# Fitting a minibinder to a Bacillus helix-turn-helix protein

How do you grip a surface made largely of rings? That was the problem posed by this site on a helix-turn-helix domain-containing protein from Bacillus. Aromatic side chains and prolines offered nonpolar surface, but among them sat an asparagine and a lysine, whose polar groups need water or a partner. Nothing here was measured at the bench: every structure and every change in binding was a computer prediction.

The target sequence: MSNAEGLRVLVDIDDLPTHQQIRVKRVAEGLTQTHLVELLGLPNVPFLSYIETGAKPIPKWLETGMKRYLYEEVYKDGQLQKNVD

The starting binder, 70 residues long: SPPMKTYRVIFRIPPDASPAVREKVKKFEGWYDQIDARSEAEAAAMAREDNREFPEHLALMRAEVIEIPQ

A model of the two together, with the target as the first chain:
């Protein structure tokens, strides 16, 4: 996702396949693949890369953590922002 | 019938793998699945089936099976 000067693109994430939602959210919220691997307890970056491209389906054991990442957590420059009271 | 248990099936590079095999599969080292199954053998077979998109790579790797307590 590019923030070119004078141009902005809006994407409705709900219309994307889940594997693309994972990637778009990660980039938009300033996380690297290494950071997301650590957050989700994945074995390595290639594992995540195959998930993000859709080449490997999301395994069942990952579904809960992935849903939390996608739908309950918001990051800014790699920092979790949700529910600061 | 045997009770279902949860297993982690971890793919490992065999200790005797050639350098060419190690290079080919290095990105899969430590990949894992968690599988509910009635035996370790069934869990390993299910993990290989769930990852059949990578048969050239995962066929070269050992499947280490660990039972996860519930």

Let me walk you across the starting model. On the binder's second strand, W31 lay against the target's P43, F47, Y50 and K56 and hydrogen-bonded to its N44, while Y32 and Q34 leaned on target W61. Binder K27 and E29 made backbone hydrogen bonds with target N44. Farther along, binder N51 hydrogen-bonded to target K56, and binder F54 covered target Y50 and K56.

At each step, a script made one or more swaps in the best design so far, which I'll call the current lead.

## 1. F28M

We begin in the binder's first helix, where F28M lowered predicted affinity. The phenylalanine had only grazed target Y50, yet with a flexible methionine there the binder could not be placed reliably. Perhaps the ring supported the binder's own structure. The starting design remained the current lead.

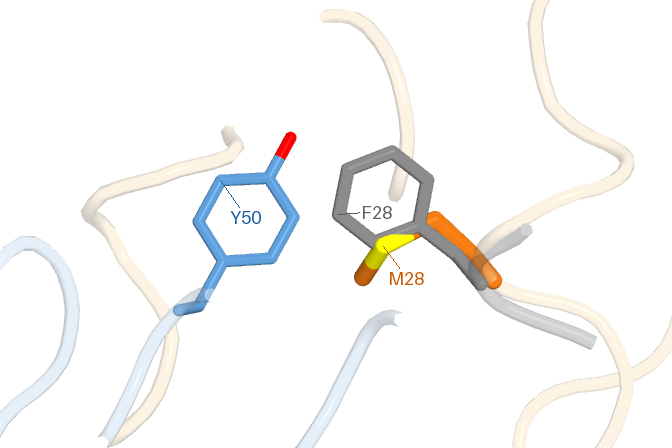
F28M beside target Y50, with the old side chain in gray, the new one in orange and the target residue in blue. Each close-up shows one of several predicted models, with close polar atoms joined by dashes; the text counts only contacts that most of the models share.

## 2. G30E

With G30E, on the second strand, predicted affinity was far lower. The glycine had made glancing contact with target P43, and the glutamate variant had no dependable binding position. Glycine fits spaces and backbone angles that other residues cannot, and either property could have mattered.

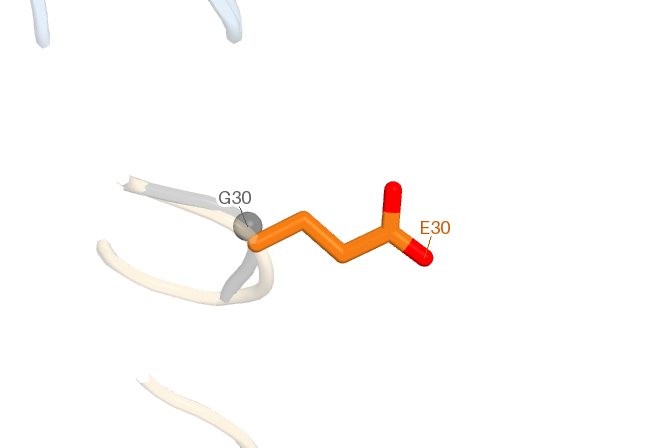
G30E, with the variant laid onto the earlier design's pose and no target residue near enough to draw.

## 3. F28Y/Y32L

The pair F28Y/Y32L was expected to reduce affinity sharply. Binder Y32 had rested on target W61 and hydrogen-bonded to the backbone of target G41. Leucine offered neither ring nor hydroxyl, while position 28 gained a hydroxyl near target Y50. No convincing complex emerged, and we cannot divide the blame between the swaps.

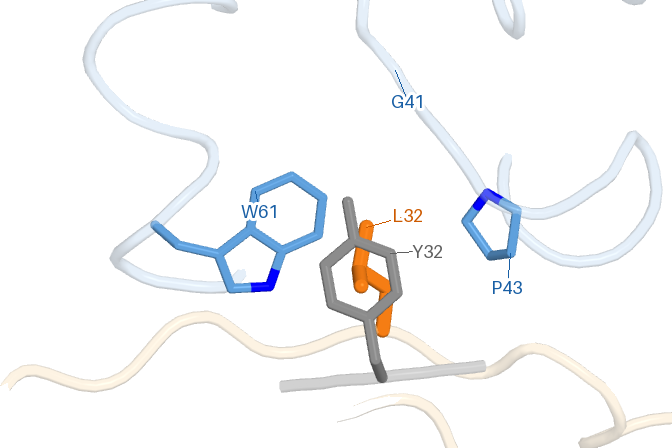
Y32L with target G41, P43 and W61.

## 4. E29K/Q34N

Predicted affinity was also much lower for E29K/Q34N. One swap reversed the charge of the loop residue bonded to target N44; the other shortened the strand side chain that reached target W61. Either could have unsettled the interface, and the binder's placement became uncertain.

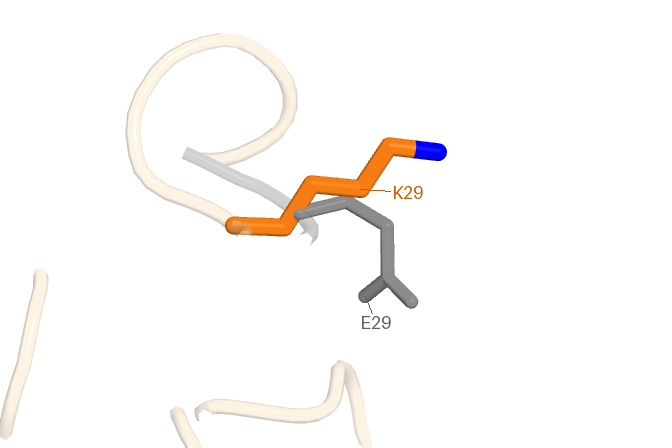
E29K superimposed on the earlier design's pose, with no target residue within drawing distance.

## 5. E29L

On its own, E29L was expected to reduce affinity greatly. The bond with target N44 had been a backbone one, which leucine could in principle have kept, yet no trustworthy arrangement was found. I would infer that this loop needed glutamate's charge or polarity.

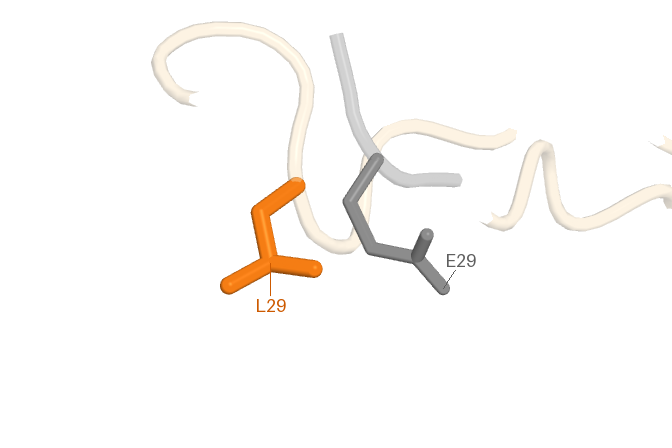
E29L, with no target residue close enough to appear.

## 6. Q34P

Q34P left predicted affinity far below that of the current lead. Glutamine had lain against target W61, whereas the proline variant could not be positioned with confidence. Proline lacks a backbone NH and restricts the chain's angles, so it may have distorted the second strand.

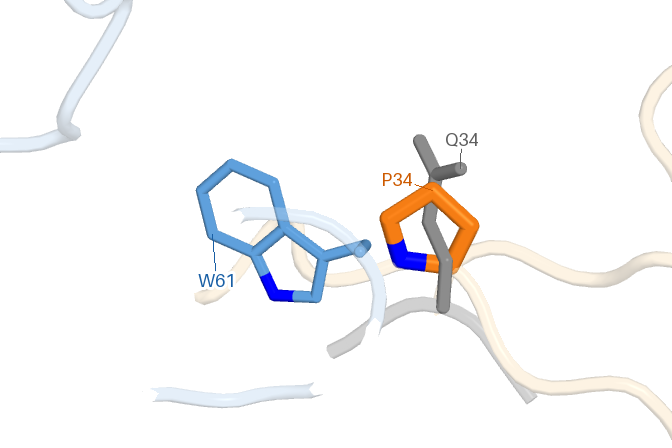
Q34P overlaid on the earlier design's pose, next to target W61.

## 7. D33G/E53S

A large reduction in affinity was expected from D33G/E53S. Binder D33, on the strand, had just brushed target P59 and W61, as loop residue E53 had brushed target A55 and P57. Such light contacts hardly explain why the modelled complex became unreliable. Lost negative charge or a floppier strand might, but the swaps were not tested separately.

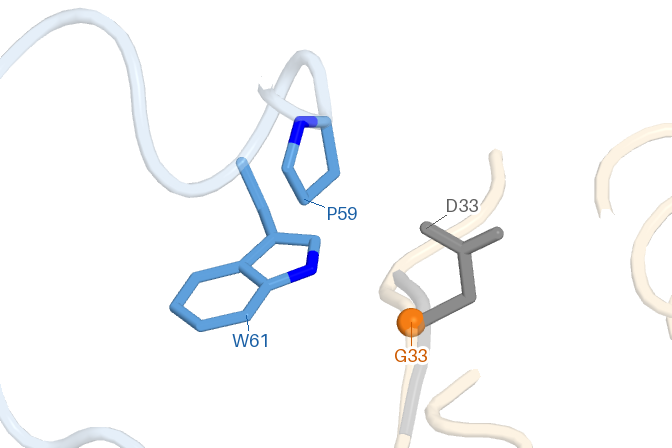
D33G placed on the earlier design's pose, with target P59 and W61.

## 8. K27D

K27D, in the first helix, was expected to enhance affinity, and this variant became the current lead. Aspartate kept the backbone bond with target N44 and the contact with P46, but in this model gave up lysine's contact with Y50. Elsewhere, binder E53 settled against target P57. A short, acidic side chain may have suited a site whose only charged residue was a lysine, though no salt bridge appeared.

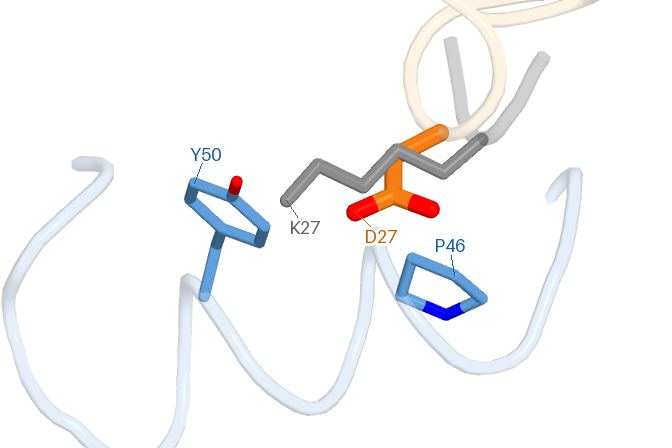
K27D with target P46 and Y50.

## 9. Q34I

Predicted affinity was higher with Q34I, so it was carried forward alongside D27. Both side chains lay against target W61. The likely difference was chemical: isoleucine presented hydrocarbon to the indole ring in place of a polar amide, and its branched shape generally suits a strand.

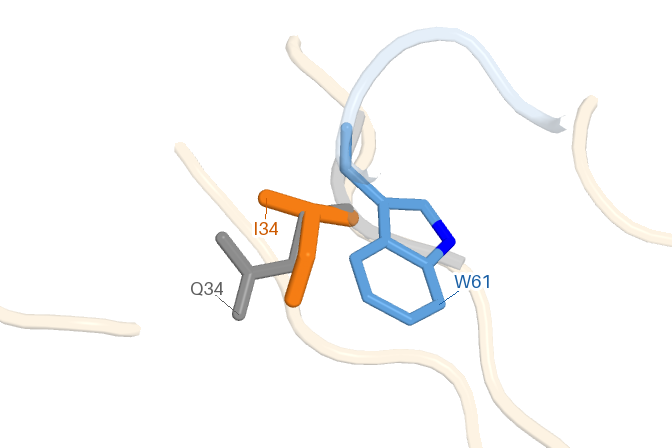
Q34I beside target W61.

## 10. D27K/P55A

Combining a reversal with a new swap, D27K/P55A gave lower predicted affinity. In the current lead, D27 now touched target Y50 and hydrogen-bonded to it, besides engaging N44 and P46, and lysine kept all of that. Position 55, in the third helix, had no lasting target contact either way. The losses lay elsewhere: a backbone bond between binder Y32 and target W61, and binder E53's contact with target P57. This agreed with step 8, although P55A may have contributed.

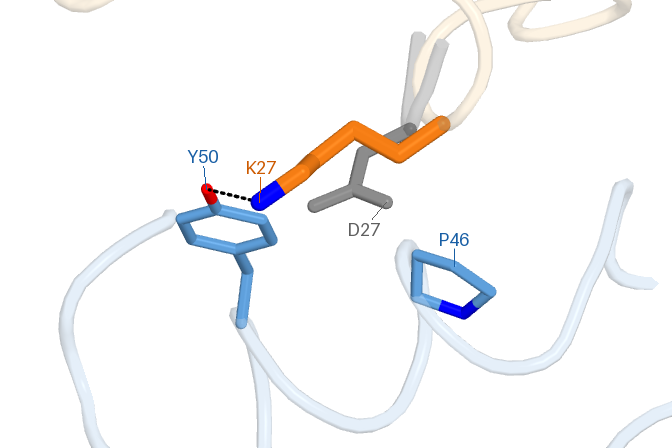
D27K with target P46 and Y50.

## 11. G30F

G30F was expected to reduce affinity severely. Where glycine had skimmed target P43 there was now a bulky ring, and no credible complex was obtained. An acidic and an aromatic replacement had both fared badly, which suggested that this position, right beside binder W31, tolerated little side chain.

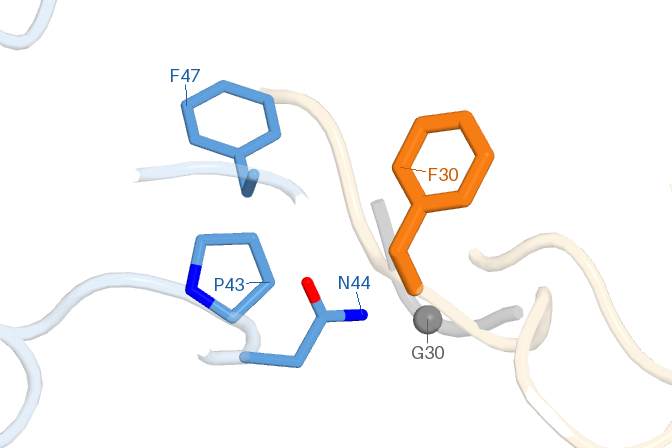
G30F with target P43, N44 and F47.

## 12. D27V

For D27V, predicted affinity was far lower. Valine retained the backbone bond with target N44 and the contact with P46, but neither touched Y50 nor bonded to it. Binder Y32's backbone bond with target W61 also disappeared. Valine's side chain cannot hydrogen-bond and is often awkward in a helix, which may explain why it cost more than the lysine variant did.

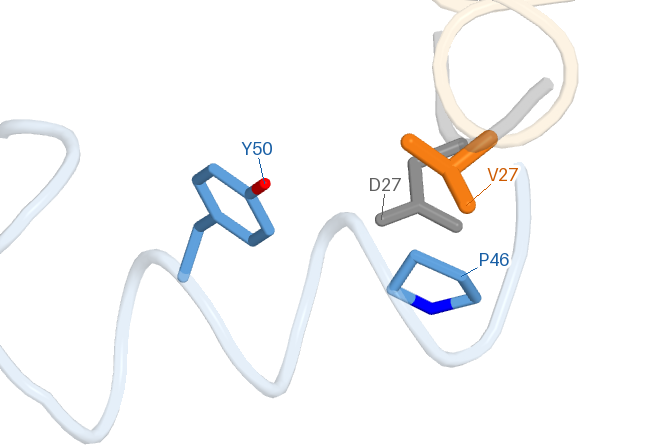
D27V with target P46 and Y50.

## 13. I34E

I34E lowered predicted affinity, so isoleucine stayed. Glutamate still reached target W61, but binder D27 lost its hydrogen bond to target Y50. Notice that glutamine, isoleucine and glutamate all touched the same tryptophan. The nonpolar one did best, plausibly because polar groups pay to shed water against a ring.

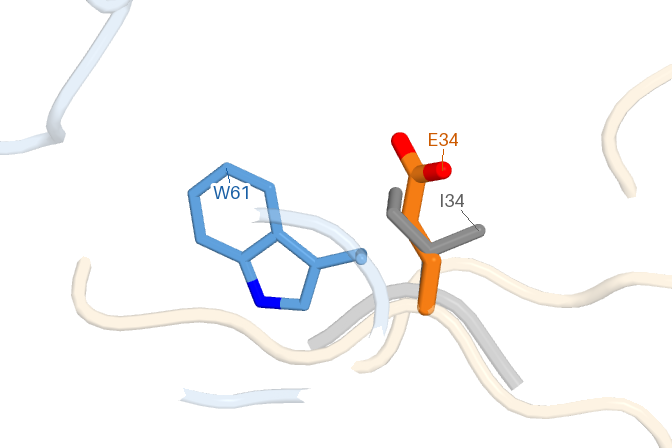
I34E beside target W61.

## 14. E29D

E29D left predicted affinity essentially unchanged, and the current lead kept its glutamate. The shorter acid preserved the backbone bond with target N44. Set beside the leucine variant and the pair containing lysine, this suggested that negative charge mattered more here than reach.

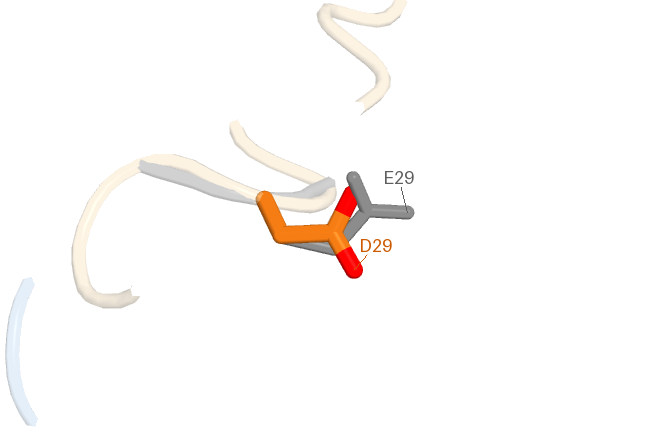
E29D, with no target residue near enough to show.

## 15. Y32F/H57D

Together, Y32F/H57D were expected to enhance affinity, and both entered the current lead. Phenylalanine kept tyrosine's contacts with target P43 and W61 and the backbone bond with W61, while giving up the hydrogen bond to G41. Binder position 57, in the third helix, made no persistent contact before or after. The hydroxyl was evidently dispensable in this pairing, but the gain could have come from the less polar ring, the added negative charge or both.

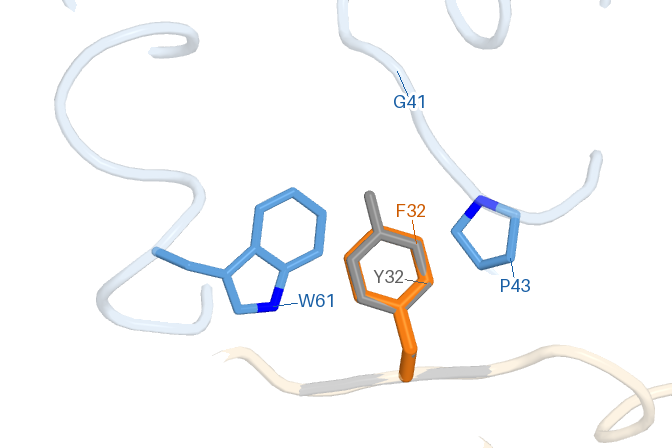
Y32F with target G41, P43 and W61.

## 16. F54L

With the loop swap F54L, predicted affinity was lower. Leucine still met target Y50 and K56, but binder E53 lost its hold on target P57. A flat ring probably fitted the tyrosine and the lysine's hydrocarbon stem better, and may have steadied the loop.

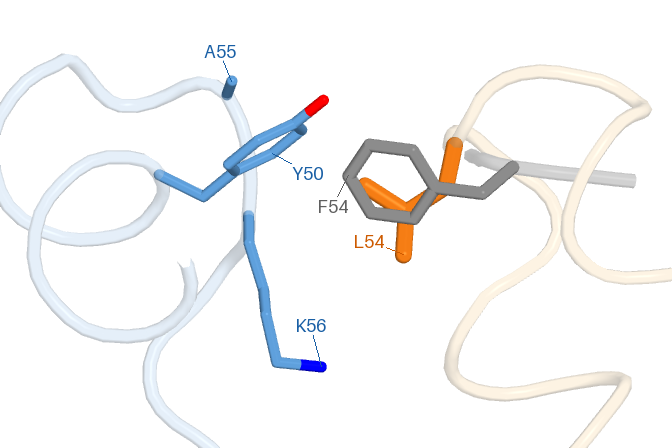
F54L with target Y50, A55 and K56.

## 17. F32D

F32D was expected to reduce affinity drastically. Phenylalanine had spanned target P43 and W61, and with aspartate the binder had no well-defined place on the target. A small, charged group presumably could not cover those nonpolar rings, in line with the poor showing of the pair containing Y32L.

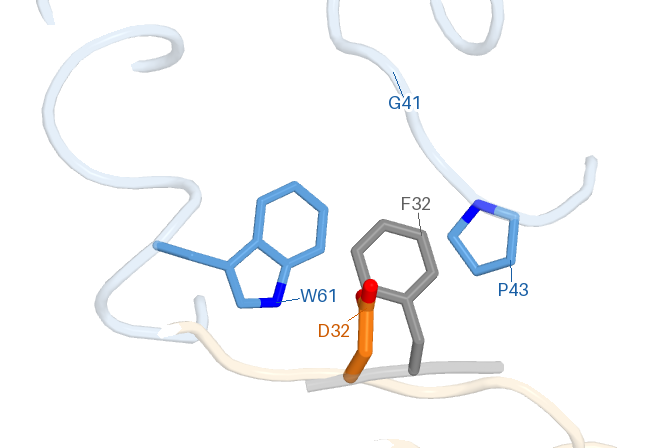
F32D with target G41, P43 and W61.

## What this target wants from a binder

The best design came from step 15. It carried K27D/Y32F/Q34I/H57D, its interface was modelled with confidence, and its predicted affinity was far higher than at the start.

Its sequence: SPPMKTYRVIFRIPPDASPAVREKVKDFEGWFDIIDARSEAEAAAMAREDNREFPEDLALMRAEVIEIPQ

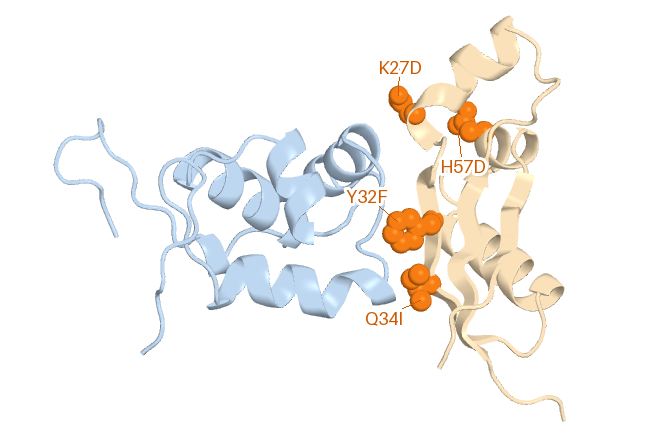
The whole final complex, with the target in pale blue, the binder in pale orange and the side chains that differ from the start as orange spheres.

So what should you take home? The predictions favored a strand presenting nonpolar side chains to the target's rings: an aromatic at binder position 32 against target P43 and W61, and isoleucine at 34 against W61. Between them, binder D33 hydrogen-bonded to that same tryptophan in the final model. Binder W31 stayed at the center, and N51 kept its bond to target K56, though neither was ever varied.

Around that strand, the predictions preferred aspartate at 27, near target N44, P46 and Y50, either acid at 29, and phenylalanine at 54 over target Y50 and K56, with binder E53 against target P57. They argued against valine at 27, leucine at 29, an acid at 32 or 34, and proline at 34. They also favored leaving binder F28 and G30 alone: both scarcely met the target, yet replacing either lowered predicted affinity.